The target was argininosuccinate lyase from Gemmatimonadota, possibly a single domain of the enzyme.

Target sequence: MIKTTLFAAALLVTMIVPSRPATPSPLDFALVNKTGMTVTHVYVSPTHEDHWGEDIMEEDVLPNNETVDIEFDTKETVCSWDLKVTDSDGDEVEWEALNLCKASKITLKYENKKPTAIVE

Starting binder sequence: RKRPRYVIYARRDGDLYRVYYFDYDEDDEGVLVAIVDADGLAAFLRAFANYTIIRVRTDRFERYFLNRRAAQ

Predicted structure:
Amino acid sequence: MIKTTLFAAALLVTMIVPSRPATPSPLDFALVNKTGMTVTHVYVSPTHEDHWGEDIMEEDVLPNNETVDIEFDTKETVCSWDLKVTDSDGDEVEWEALNLCKASKITLKYENKKPTAIVE
Amino acid sequence: RKRPRYVIYARRDGDLYRVYYFDYDEDDEGVLVAIVDADGLAAFLRAFANYTIIRVRTDRFERYFLNRRAAQ
């Protein structure tokens, strides 16, 4: 006896929920590249630390007009951080003592051929 | 400013995270030390109280970086 199984063509749309949502921190910010160049390396470090952290782009880049979200563990309470970026020409720019407790977006751009970070 | 001796990082791979250790002085590439799900990663991160933990996200990737704070 042959059993016939009805195939229901169910399109299973799996909404892959990202890993457990991170608890928001006031330090969290979006880094927006509006320089016209490719940003190749990004470093953040508390101002009081003697070390840069890892290049958070690793082998990736942040193209012009793109955004990377940088989020902090809620145990981190220090407000003052330094930012260093390198572009595709190998130029490095640092900004020191950014108050990340009062910032949610940092836009990198050239103004009059000078690198500028606009902190919002 | 000097680089740290090592970094611990995790990269998302589907529903799992691959956790690596990289010794800047000894390693040419990160050494895979764990594969965990989201709950396992959360437990892992809680164990690292003396580390600065940064989550980095774009449309293309999600990563965590754990950098040891100055010695206690």
């Amino acid at each position: 006896m042959i059993k016939t199984t009805l195939f229901a063509a169910a399109l299973l749309v799996t909404m892959i929920v990202p890993s457990r949502p991170a608890t928001p921190s006031p330090l969290d910010f979006a880094l927006v590249n509006k320089t016209g160049m490719t940003v190749t390396h990004v470093y953040v470090s508390p101002t009081h630390e003697d070390h840069w952290g890892e290049d958070i782009m690793e082998e990736d880049v942040l193209p012009n007009n793109e955004t990377v979200d940088i989020e902090f563990d809620t145990k981190e309470t220090v407000c003052s951080w330094d930012l260093k970026v390198t572009d595709s020409d190998g130029d490095e720019v640092e900004w020191e003592a950014l108050n990340l407790c009062k910032a949610s977006k940092i836009t990198l751009k050239y103004e009059n051929k000078k690198p500028t970070a606009i902190v919002e | 400013r000097k680089r740290p001796r090592y970094v611990i990082y995790a990269r998302r791979d589907g529903d799992l995270y691959r956790v690596y250790y990289f010794d800047y002085d000894e390693d040419d590439e990160g050494v895979l030390v764990a594969i965990v799900d989201a709950d396992g990663l959360a437990a892992f991160l809680r164990a690292f109280a003396n580390y600065t933990i940064i989550r980095v996200r774009t449309d293309r990737f999600e990563r965590y970086f754990l950098n040891r704070r100055a010695a206690q």

Binding was never measured, and every structure and outcome described here is a computational prediction.

## Trial 1: A70E

A70E was a predicted gain for binding over the starting design and became the incumbent. Ala70, in a loop near the binder's C-terminus, had made a backbone hydrogen bond to target Glu49. Glutamate lay against target Glu49, Asp50 and His51, hydrogen bonding to His51 and the backbone of Asp50. This closer fit apparently outweighed the cost of placing a negative charge beside acidic residues.

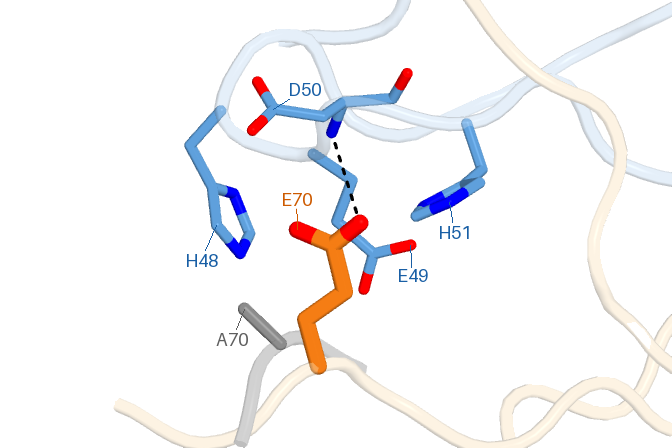
A70E is shown with target His48, Glu49, Asp50 and His51, with the old side chain in gray, the new one in orange and target residues in blue. These views use one predicted model apiece and draw its polar contacts as dashes; the text counts only contacts that most of the models share.

## Trial 2: R55G

What R55G produced in the model was weaker binding, and the incumbent stayed. Arg55, in the binder's fourth strand, paired with target Glu71 through the backbone while its side chain rested against that residue and formed a salt bridge. Glycine kept only the backbone pairing, and binder Arg57 lost its salt bridge to target Asp69. Strand pairing seemed to need the support of side chains, and glycine's flexibility may have added to the cost.

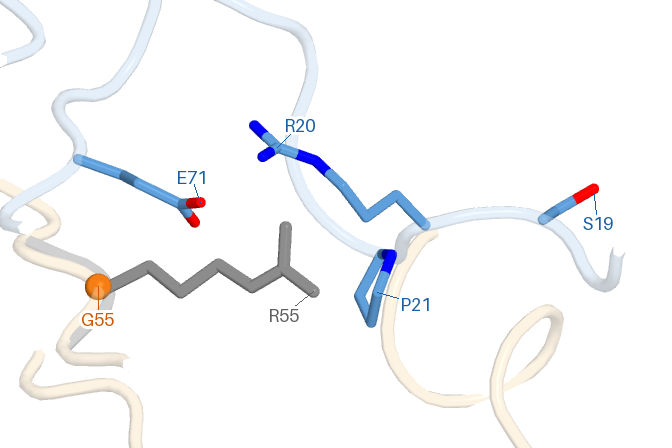
R55G is shown with target Ser19, Arg20, Pro21 and Glu71.

## Trial 3: F61Y

In this binder, F61Y sharply reduced predicted binding and was discarded. Phe61, in the binder's fifth strand, lay against target Met57 and Asp60. Tyrosine retained Asp60 but lost Met57, and neighboring binder Arg60 lost its hydrogen bond to the backbone of target Val61. The added hydroxyl may have kept the ring from settling against the nonpolar methionine.

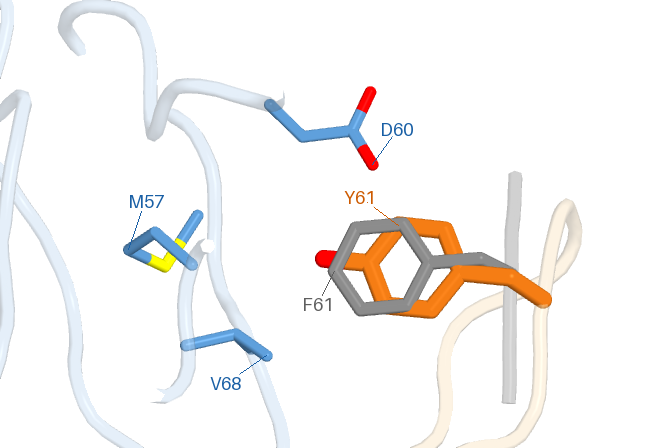
F61Y is shown with target Met57, Asp60 and Val68.

## Trial 4: R1T+R3E

There was reason to expect that R1T+R3E made binding to the target weaker, so neither change was kept. Arg1, at the binder's N-terminus, had covered target Asp50, His51 and Trp52 and formed a salt bridge with Asp82, whereas threonine only grazed Asp50. Binder Arg3 had brushed target His51, and its replacement made no lasting contact. The binder shifted, and its Lys2 lost backbone bonds to target Asp50 and Trp52. Both changes made the terminus less positive beside an acidic surface, but their effects could not be separated.

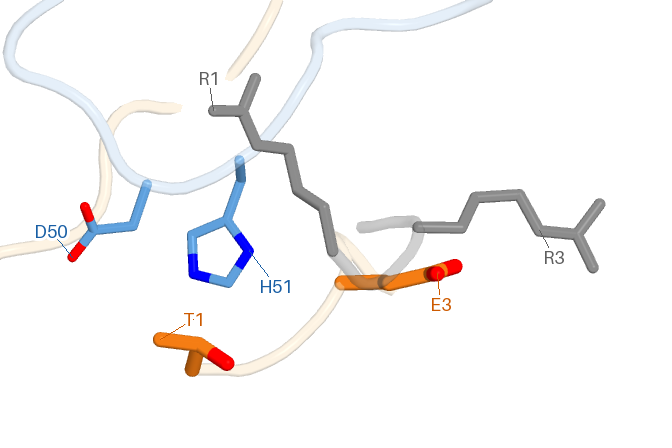
R1T+R3E is shown with target Asp50 and His51, with the old binder superimposed on the new pose.

## Trial 5: R69Q

R69Q was a loss for binding in the prediction and was set aside. The salt bridge from binder loop residue Arg69 to target Glu76 became a hydrogen bond from neutral glutamine. Next door, binder Glu70 lost its hydrogen bonds to target His51 and the Asp50 backbone. The charge pair may therefore have helped hold this whole loop in place.

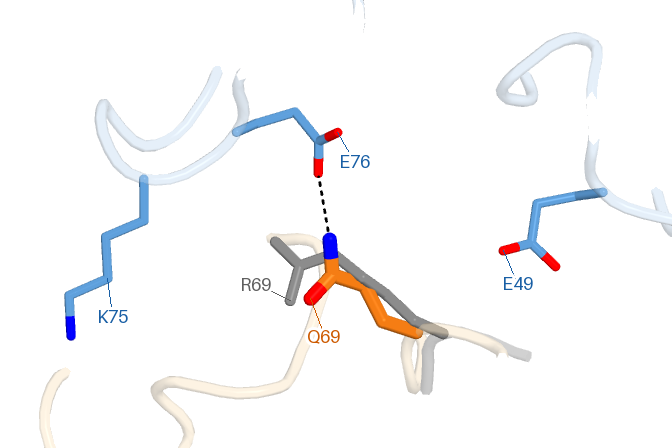
R69Q is shown with target Glu49, Lys75 and Glu76.

## Trial 6: T58Y

What T58Y produced was much weaker predicted binding, leaving the incumbent in place. Thr58, at the end of the binder's fourth strand, had sat against target Val68. With tyrosine, the binder could not be placed reliably, so no new contacts could be assigned. A large ring plausibly did not fit a space suited to a small, branched side chain.

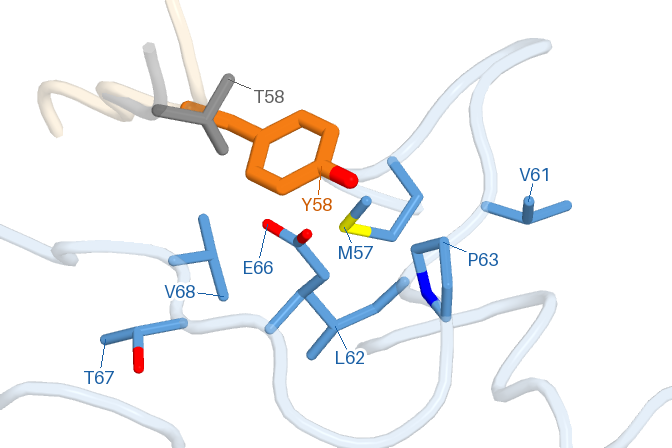
T58Y is shown with target Met57, Val61, Pro63, Glu66 and Val68 among the surrounding residues.

## Trial 7: F65H

In this binder, F65H reduced modelled binding and was not carried forward. Phe65, in the binder's fifth strand, lay across target Glu54, Ile56 and Glu58. Histidine kept those neighbors and added hydrogen bonds to Glu54 and the Ile56 backbone, but salt bridges from binder Arg11 to target Glu58 and binder Arg60 to target Asp60 disappeared. The new polar bonds apparently did not repay these losses and the removal of a larger, more hydrophobic ring.

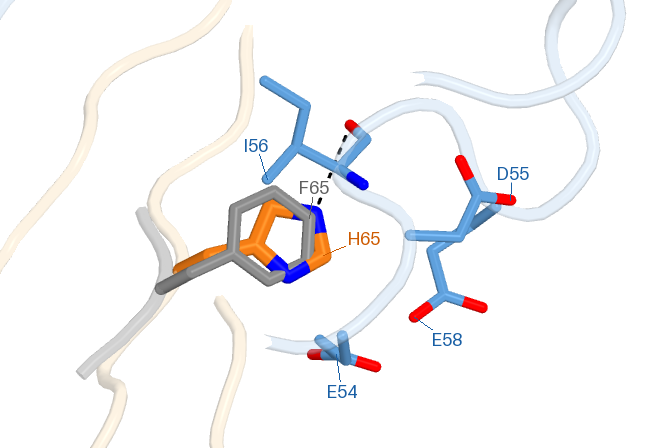
F65H is shown with target Glu54, Asp55, Ile56 and Glu58.

## Trial 8: E70K

There was reason to expect that E70K made binding weaker, and Glu70 was retained. Lysine formed a salt bridge with target Asp50 and a backbone bond to Glu49, but gave up glutamate's hydrogen bonds to His51 and the Asp50 backbone. Binder Lys2 also lost its backbone pairing with target Asp50 and Trp52. Together with trial 1, this suggested that specific hydrogen bonds mattered more here than complementary charge.

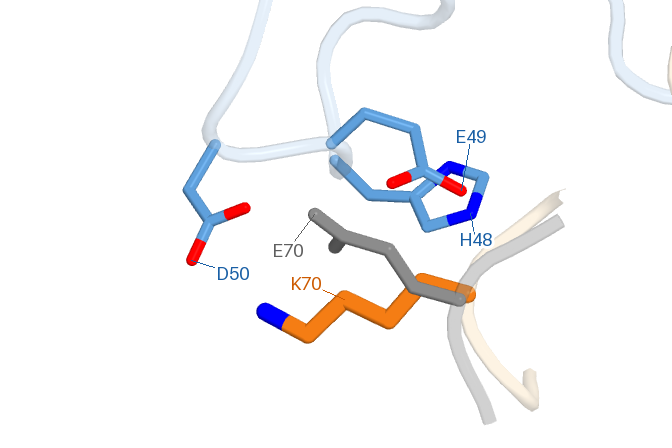
E70K is shown with target His48, Glu49 and Asp50, with the old binder superimposed on the new pose.

## Trial 9: R1K

R1K was a computed gain for binding and joined A70E in the new incumbent. Like arginine, lysine lay along target Asp50, His51 and Trp52 and formed a salt bridge with Asp82. It also hydrogen bonded to target Ser45 and the backbones of Pro46 and Glu49, while binder Glu70 and Gln72 gained contact with target His48. Lysine's compact ammonium group probably fitted this cluster of oxygen atoms better than arginine's broad, flat tip.

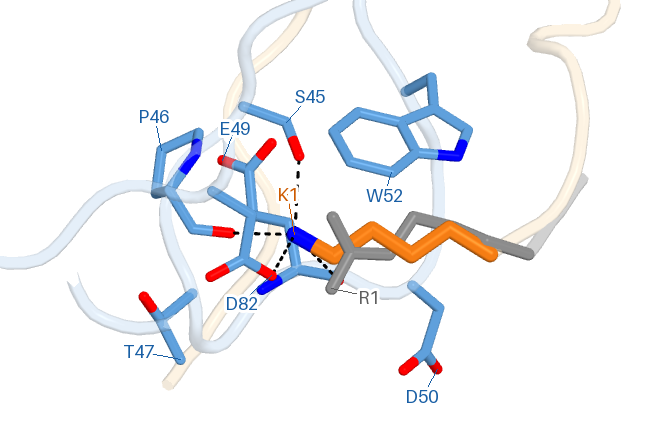
R1K is shown with target Ser45, Pro46, Glu49, Asp50, Trp52 and Asp82.

## Trial 10: T52R

What T52R produced in the model was essentially unaltered binding, so the incumbent stood. Thr52, at the start of the binder's fourth strand, hydrogen bonded to target Glu76. Arginine reached target Pro46 and Trp81 and formed salt bridges with Glu49 and Glu76. The richer contacts did not explain the flat result, although immobilizing and desolvating a long charged side chain can offset such gains.

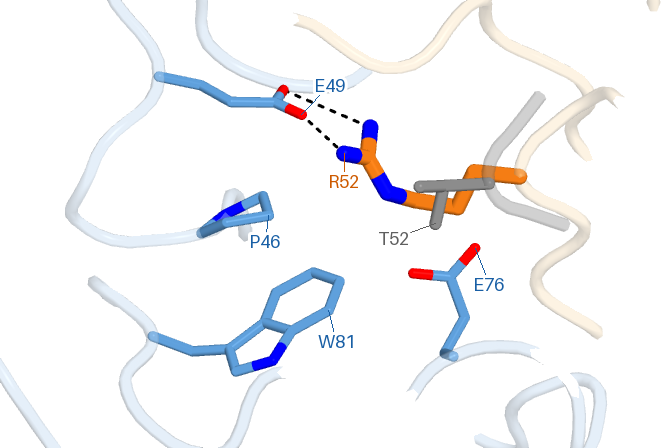
T52R is shown with target Pro46, Glu49, Glu76 and Trp81.

## Trial 11: K2P+T52R

In this binder, K2P+T52R did not appreciably alter predicted binding, and the pair was not adopted. Binder Arg52 repeated its contacts from trial 10. Proline, which lacks a backbone NH, lost the bond that binder Lys2 had made to target Asp50, but kept the pairing with Trp52 and the contact with His51. Since T52R alone had been neutral, the binder's second position appeared tolerant of substitution.

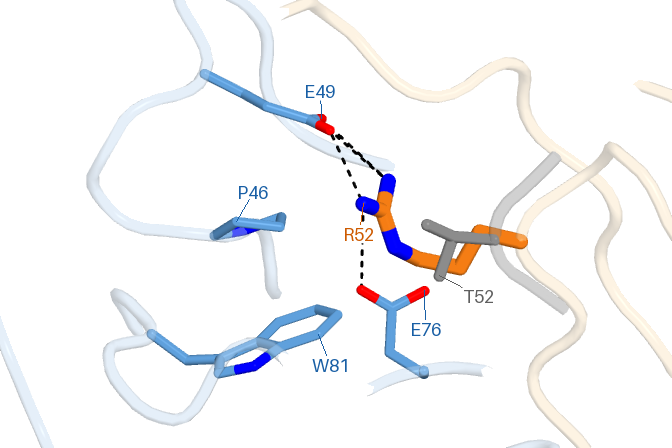
The T52R change is shown with target Pro46, Glu49, Glu76 and Trp81.

## Trial 12: F61V

There was reason to expect that F61V made binding far weaker, and it was dropped. Valine lost phenylalanine's contact with target Met57 and scarcely reached Asp60. The adjacent strand loosened too, with binder Arg57 losing its bonds to target Asp69 and binder Thr58 leaving target Val68. Valine was probably too short and tyrosine, in trial 3, too polar or long, as neither preserved the contact with Met57.

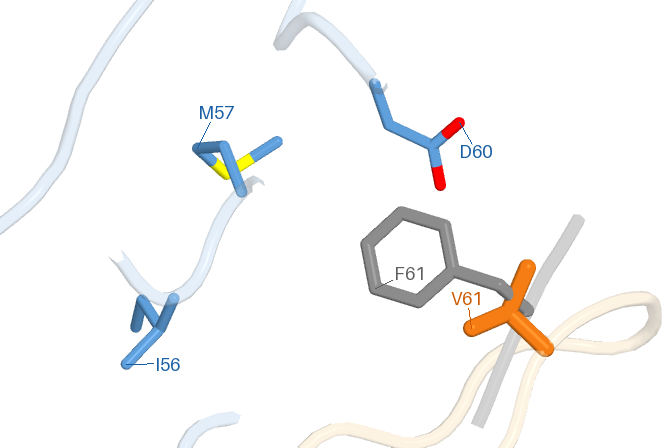
F61V is shown with target Ile56, Met57 and Asp60.

## Trial 13: R63K

R63K was about binding-neutral in the prediction, and the incumbent was unchanged. Arg63, in the binder's fifth strand, formed salt bridges with target Glu58 and Asp60 and a hydrogen bond to the Met57 backbone. Lysine reproduced all of these, although binder Arg60 lost its own salt bridge to target Asp60. Either long, positively charged side chain seemed adequate for this acidic loop.

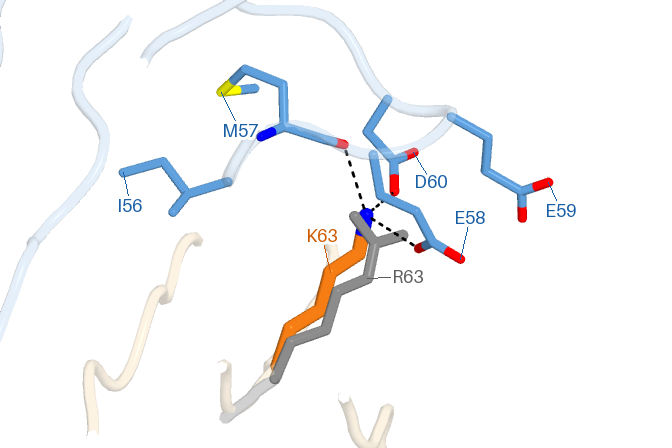
R63K is shown with target Ile56, Met57, Glu58, Glu59 and Asp60.

## Trial 14: K1H+R63Y

What K1H+R63Y produced was far weaker computed binding, and both changes were discarded. At the binder's N-terminus, histidine lost lysine's bonds to target Ser45 and Pro46 and exchanged the Asp82 salt bridge for a hydrogen bond. Binder Tyr63 hydrogen bonded to target Asp60 but lost arginine's salt bridges to Glu58 and Asp60 and its bond to the Met57 backbone. Each change removed a positive charge from an acidic site, so the loss could not be assigned to either alone.

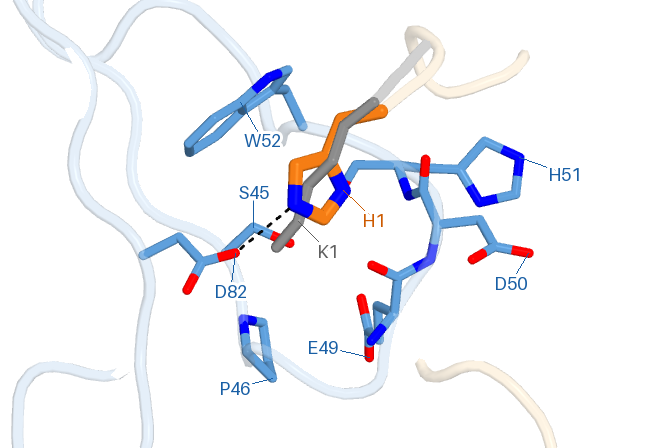
The K1H change is shown with target Ser45, Pro46, Glu49, Asp50, His51, Trp52 and Asp82.

## Trial 15: R55E

In this binder, R55E greatly reduced predicted binding, so Arg55 stayed. The change put a negative charge where the binder had formed a salt bridge with target Glu71, and no dependable binding arrangement emerged. Repulsion from this acidic target strand was the likely cause, consistent with the milder loss when glycine merely removed the side chain in trial 2.

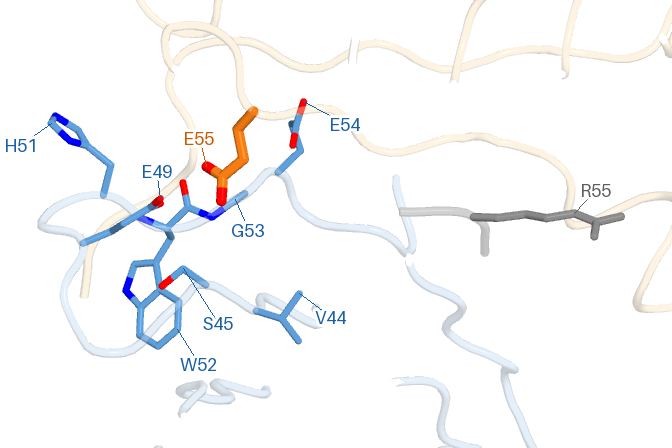
R55E is shown with the variant superimposed on the earlier design's pose, with target Val44, Ser45, Glu49, His51, Trp52 and Glu54 drawn.

## Trial 16: K2R+R68K

There was reason to expect that K2R+R68K made binding neither stronger nor weaker, and the incumbent remained. Binder Arg2 no longer leaned on target His51 but preserved the backbone pairing with Asp50 and Trp52. At binder loop position 68, lysine only skimmed target Glu49, as arginine had. Both changes conserved charge at positions whose side chains appeared to contribute little.

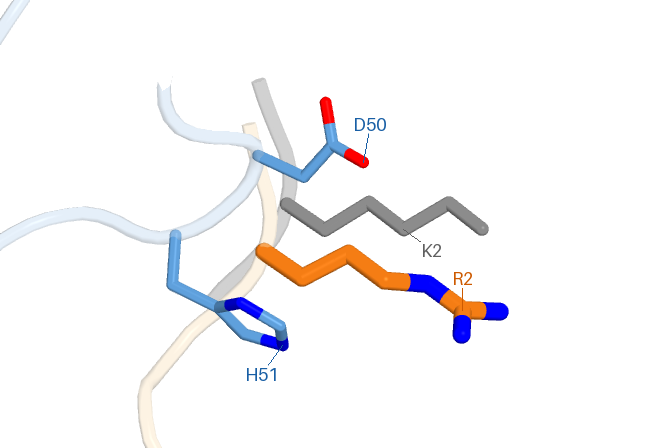
The K2R change is shown with target Asp50 and His51.

## Trial 17: P4F+T52R

P4F+T52R was a predicted gain for binding, and both changes entered the incumbent. Pro4, in the binder's N-terminal loop, had only brushed target His51, Trp52 and Gly53, whereas phenylalanine settled against His51 and Trp52. Binder Arg52 again reached target Pro46, Glu49, Glu76 and Trp81. Because T52R alone had been neutral on the same incumbent, the gain probably came from the new ring meeting aromatic target residues. P4F was not tried alone, however, and may have depended on Arg52.

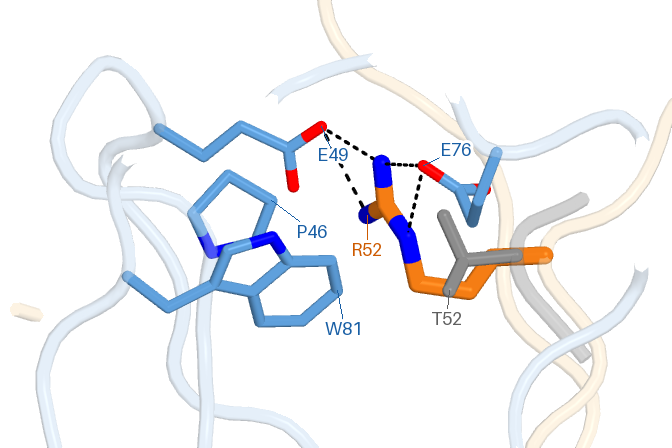
The T52R change is shown with target Pro46, Glu49, Glu76 and Trp81.

## Trial 18: R63F

What R63F produced in the model was much weaker binding, and it was not kept. Phenylalanine still touched target Glu58 but could replace neither arginine's salt bridges to Glu58 and Asp60 nor its hydrogen bonds to the Ile56 and Met57 backbones. The binder moved, and its Lys1 lost the bonds to target Ser45, Pro46 and Glu49, which binder Lys2 partly took over. Given that lysine had been tolerated at position 63, a charged hydrogen-bond donor appeared to be the requirement.

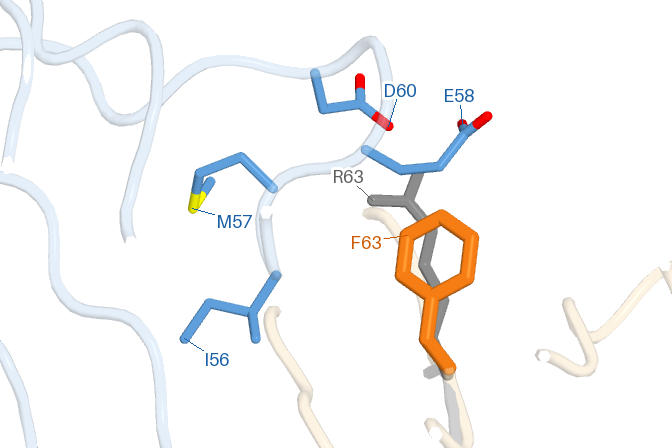
R63F is shown with target Ile56, Met57, Glu58 and Asp60.

## Trial 19: I53L+F65Y

In this binder, I53L+F65Y sharply reduced predicted binding, and the incumbent was retained. Leu53, in the binder's fourth strand, kept isoleucine's backbone pairing with target Asp73. Binder Tyr65 kept phenylalanine's neighbors and added hydrogen bonds to target Glu58 and the Ile56 backbone. Nevertheless, the binder was displaced, and its Lys1 lost the bonds to target Ser45, Pro46 and Glu49. The local contacts did not account for so large a loss, and neither change was isolated.

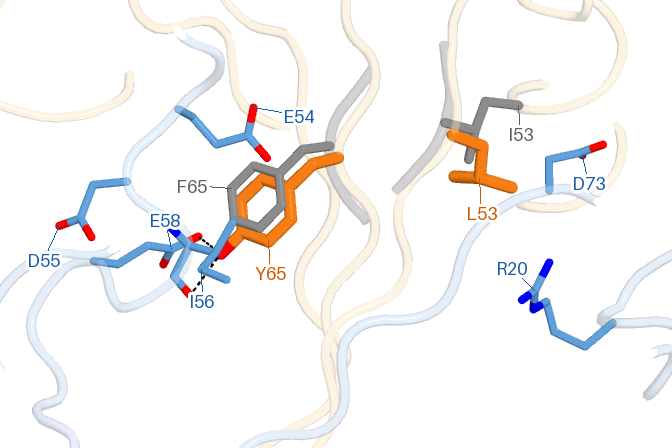
I53L+F65Y is shown with target Arg20, Glu54, Asp55, Ile56, Glu58 and Asp73.

## The best design and the target's preferences

The best design was the incumbent from trial 17, carrying R1K+P4F+T52R+A70E. It was predicted to bind far better than the starting design, with a confidently modelled interface.

Final binder sequence: KKRFRYVIYARRDGDLYRVYYFDYDEDDEGVLVAIVDADGLAAFLRAFANYRIIRVRTDRFERYFLNRREAQ

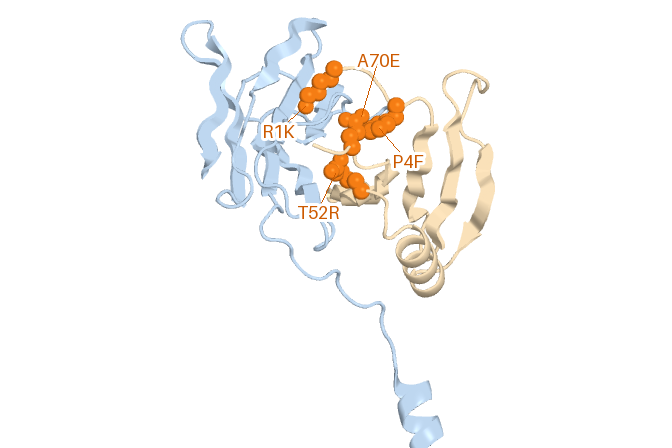
The whole final complex is shown with the target in pale blue, the binder in pale orange and the side chains that differ from the start as orange spheres.

The predictions favored a binder strand paired with target Asp69, Glu71 and Asp73, supported by positive side chains facing the target's acidic surface. Binder Arg55 served target Glu71, arginine or lysine at binder position 63 served target Glu58 and Asp60, and binder Arg69 served target Glu76. Between these charged sites, the preferred binder residues were a small threonine at 58 against target Val68, phenylalanine at 61 against target Met57, and phenylalanine at 65 over target Ile56.

Around target Ser45 to Trp52, the model favored lysine at binder position 1, glutamate at 70 and phenylalanine at 4, the last tried only alongside Arg52. Binder positions 2, 52 and 68 tolerated the changes tried. The predictions argued against removing or reversing the key positive charges, adding bulk at 58, or replacing the phenylalanines at 61 and 65 with smaller or more polar residues. They also argued against choosing by charge alone, since at position 70 a well-placed hydrogen-bonding glutamate was preferred to a lysine that formed a salt bridge.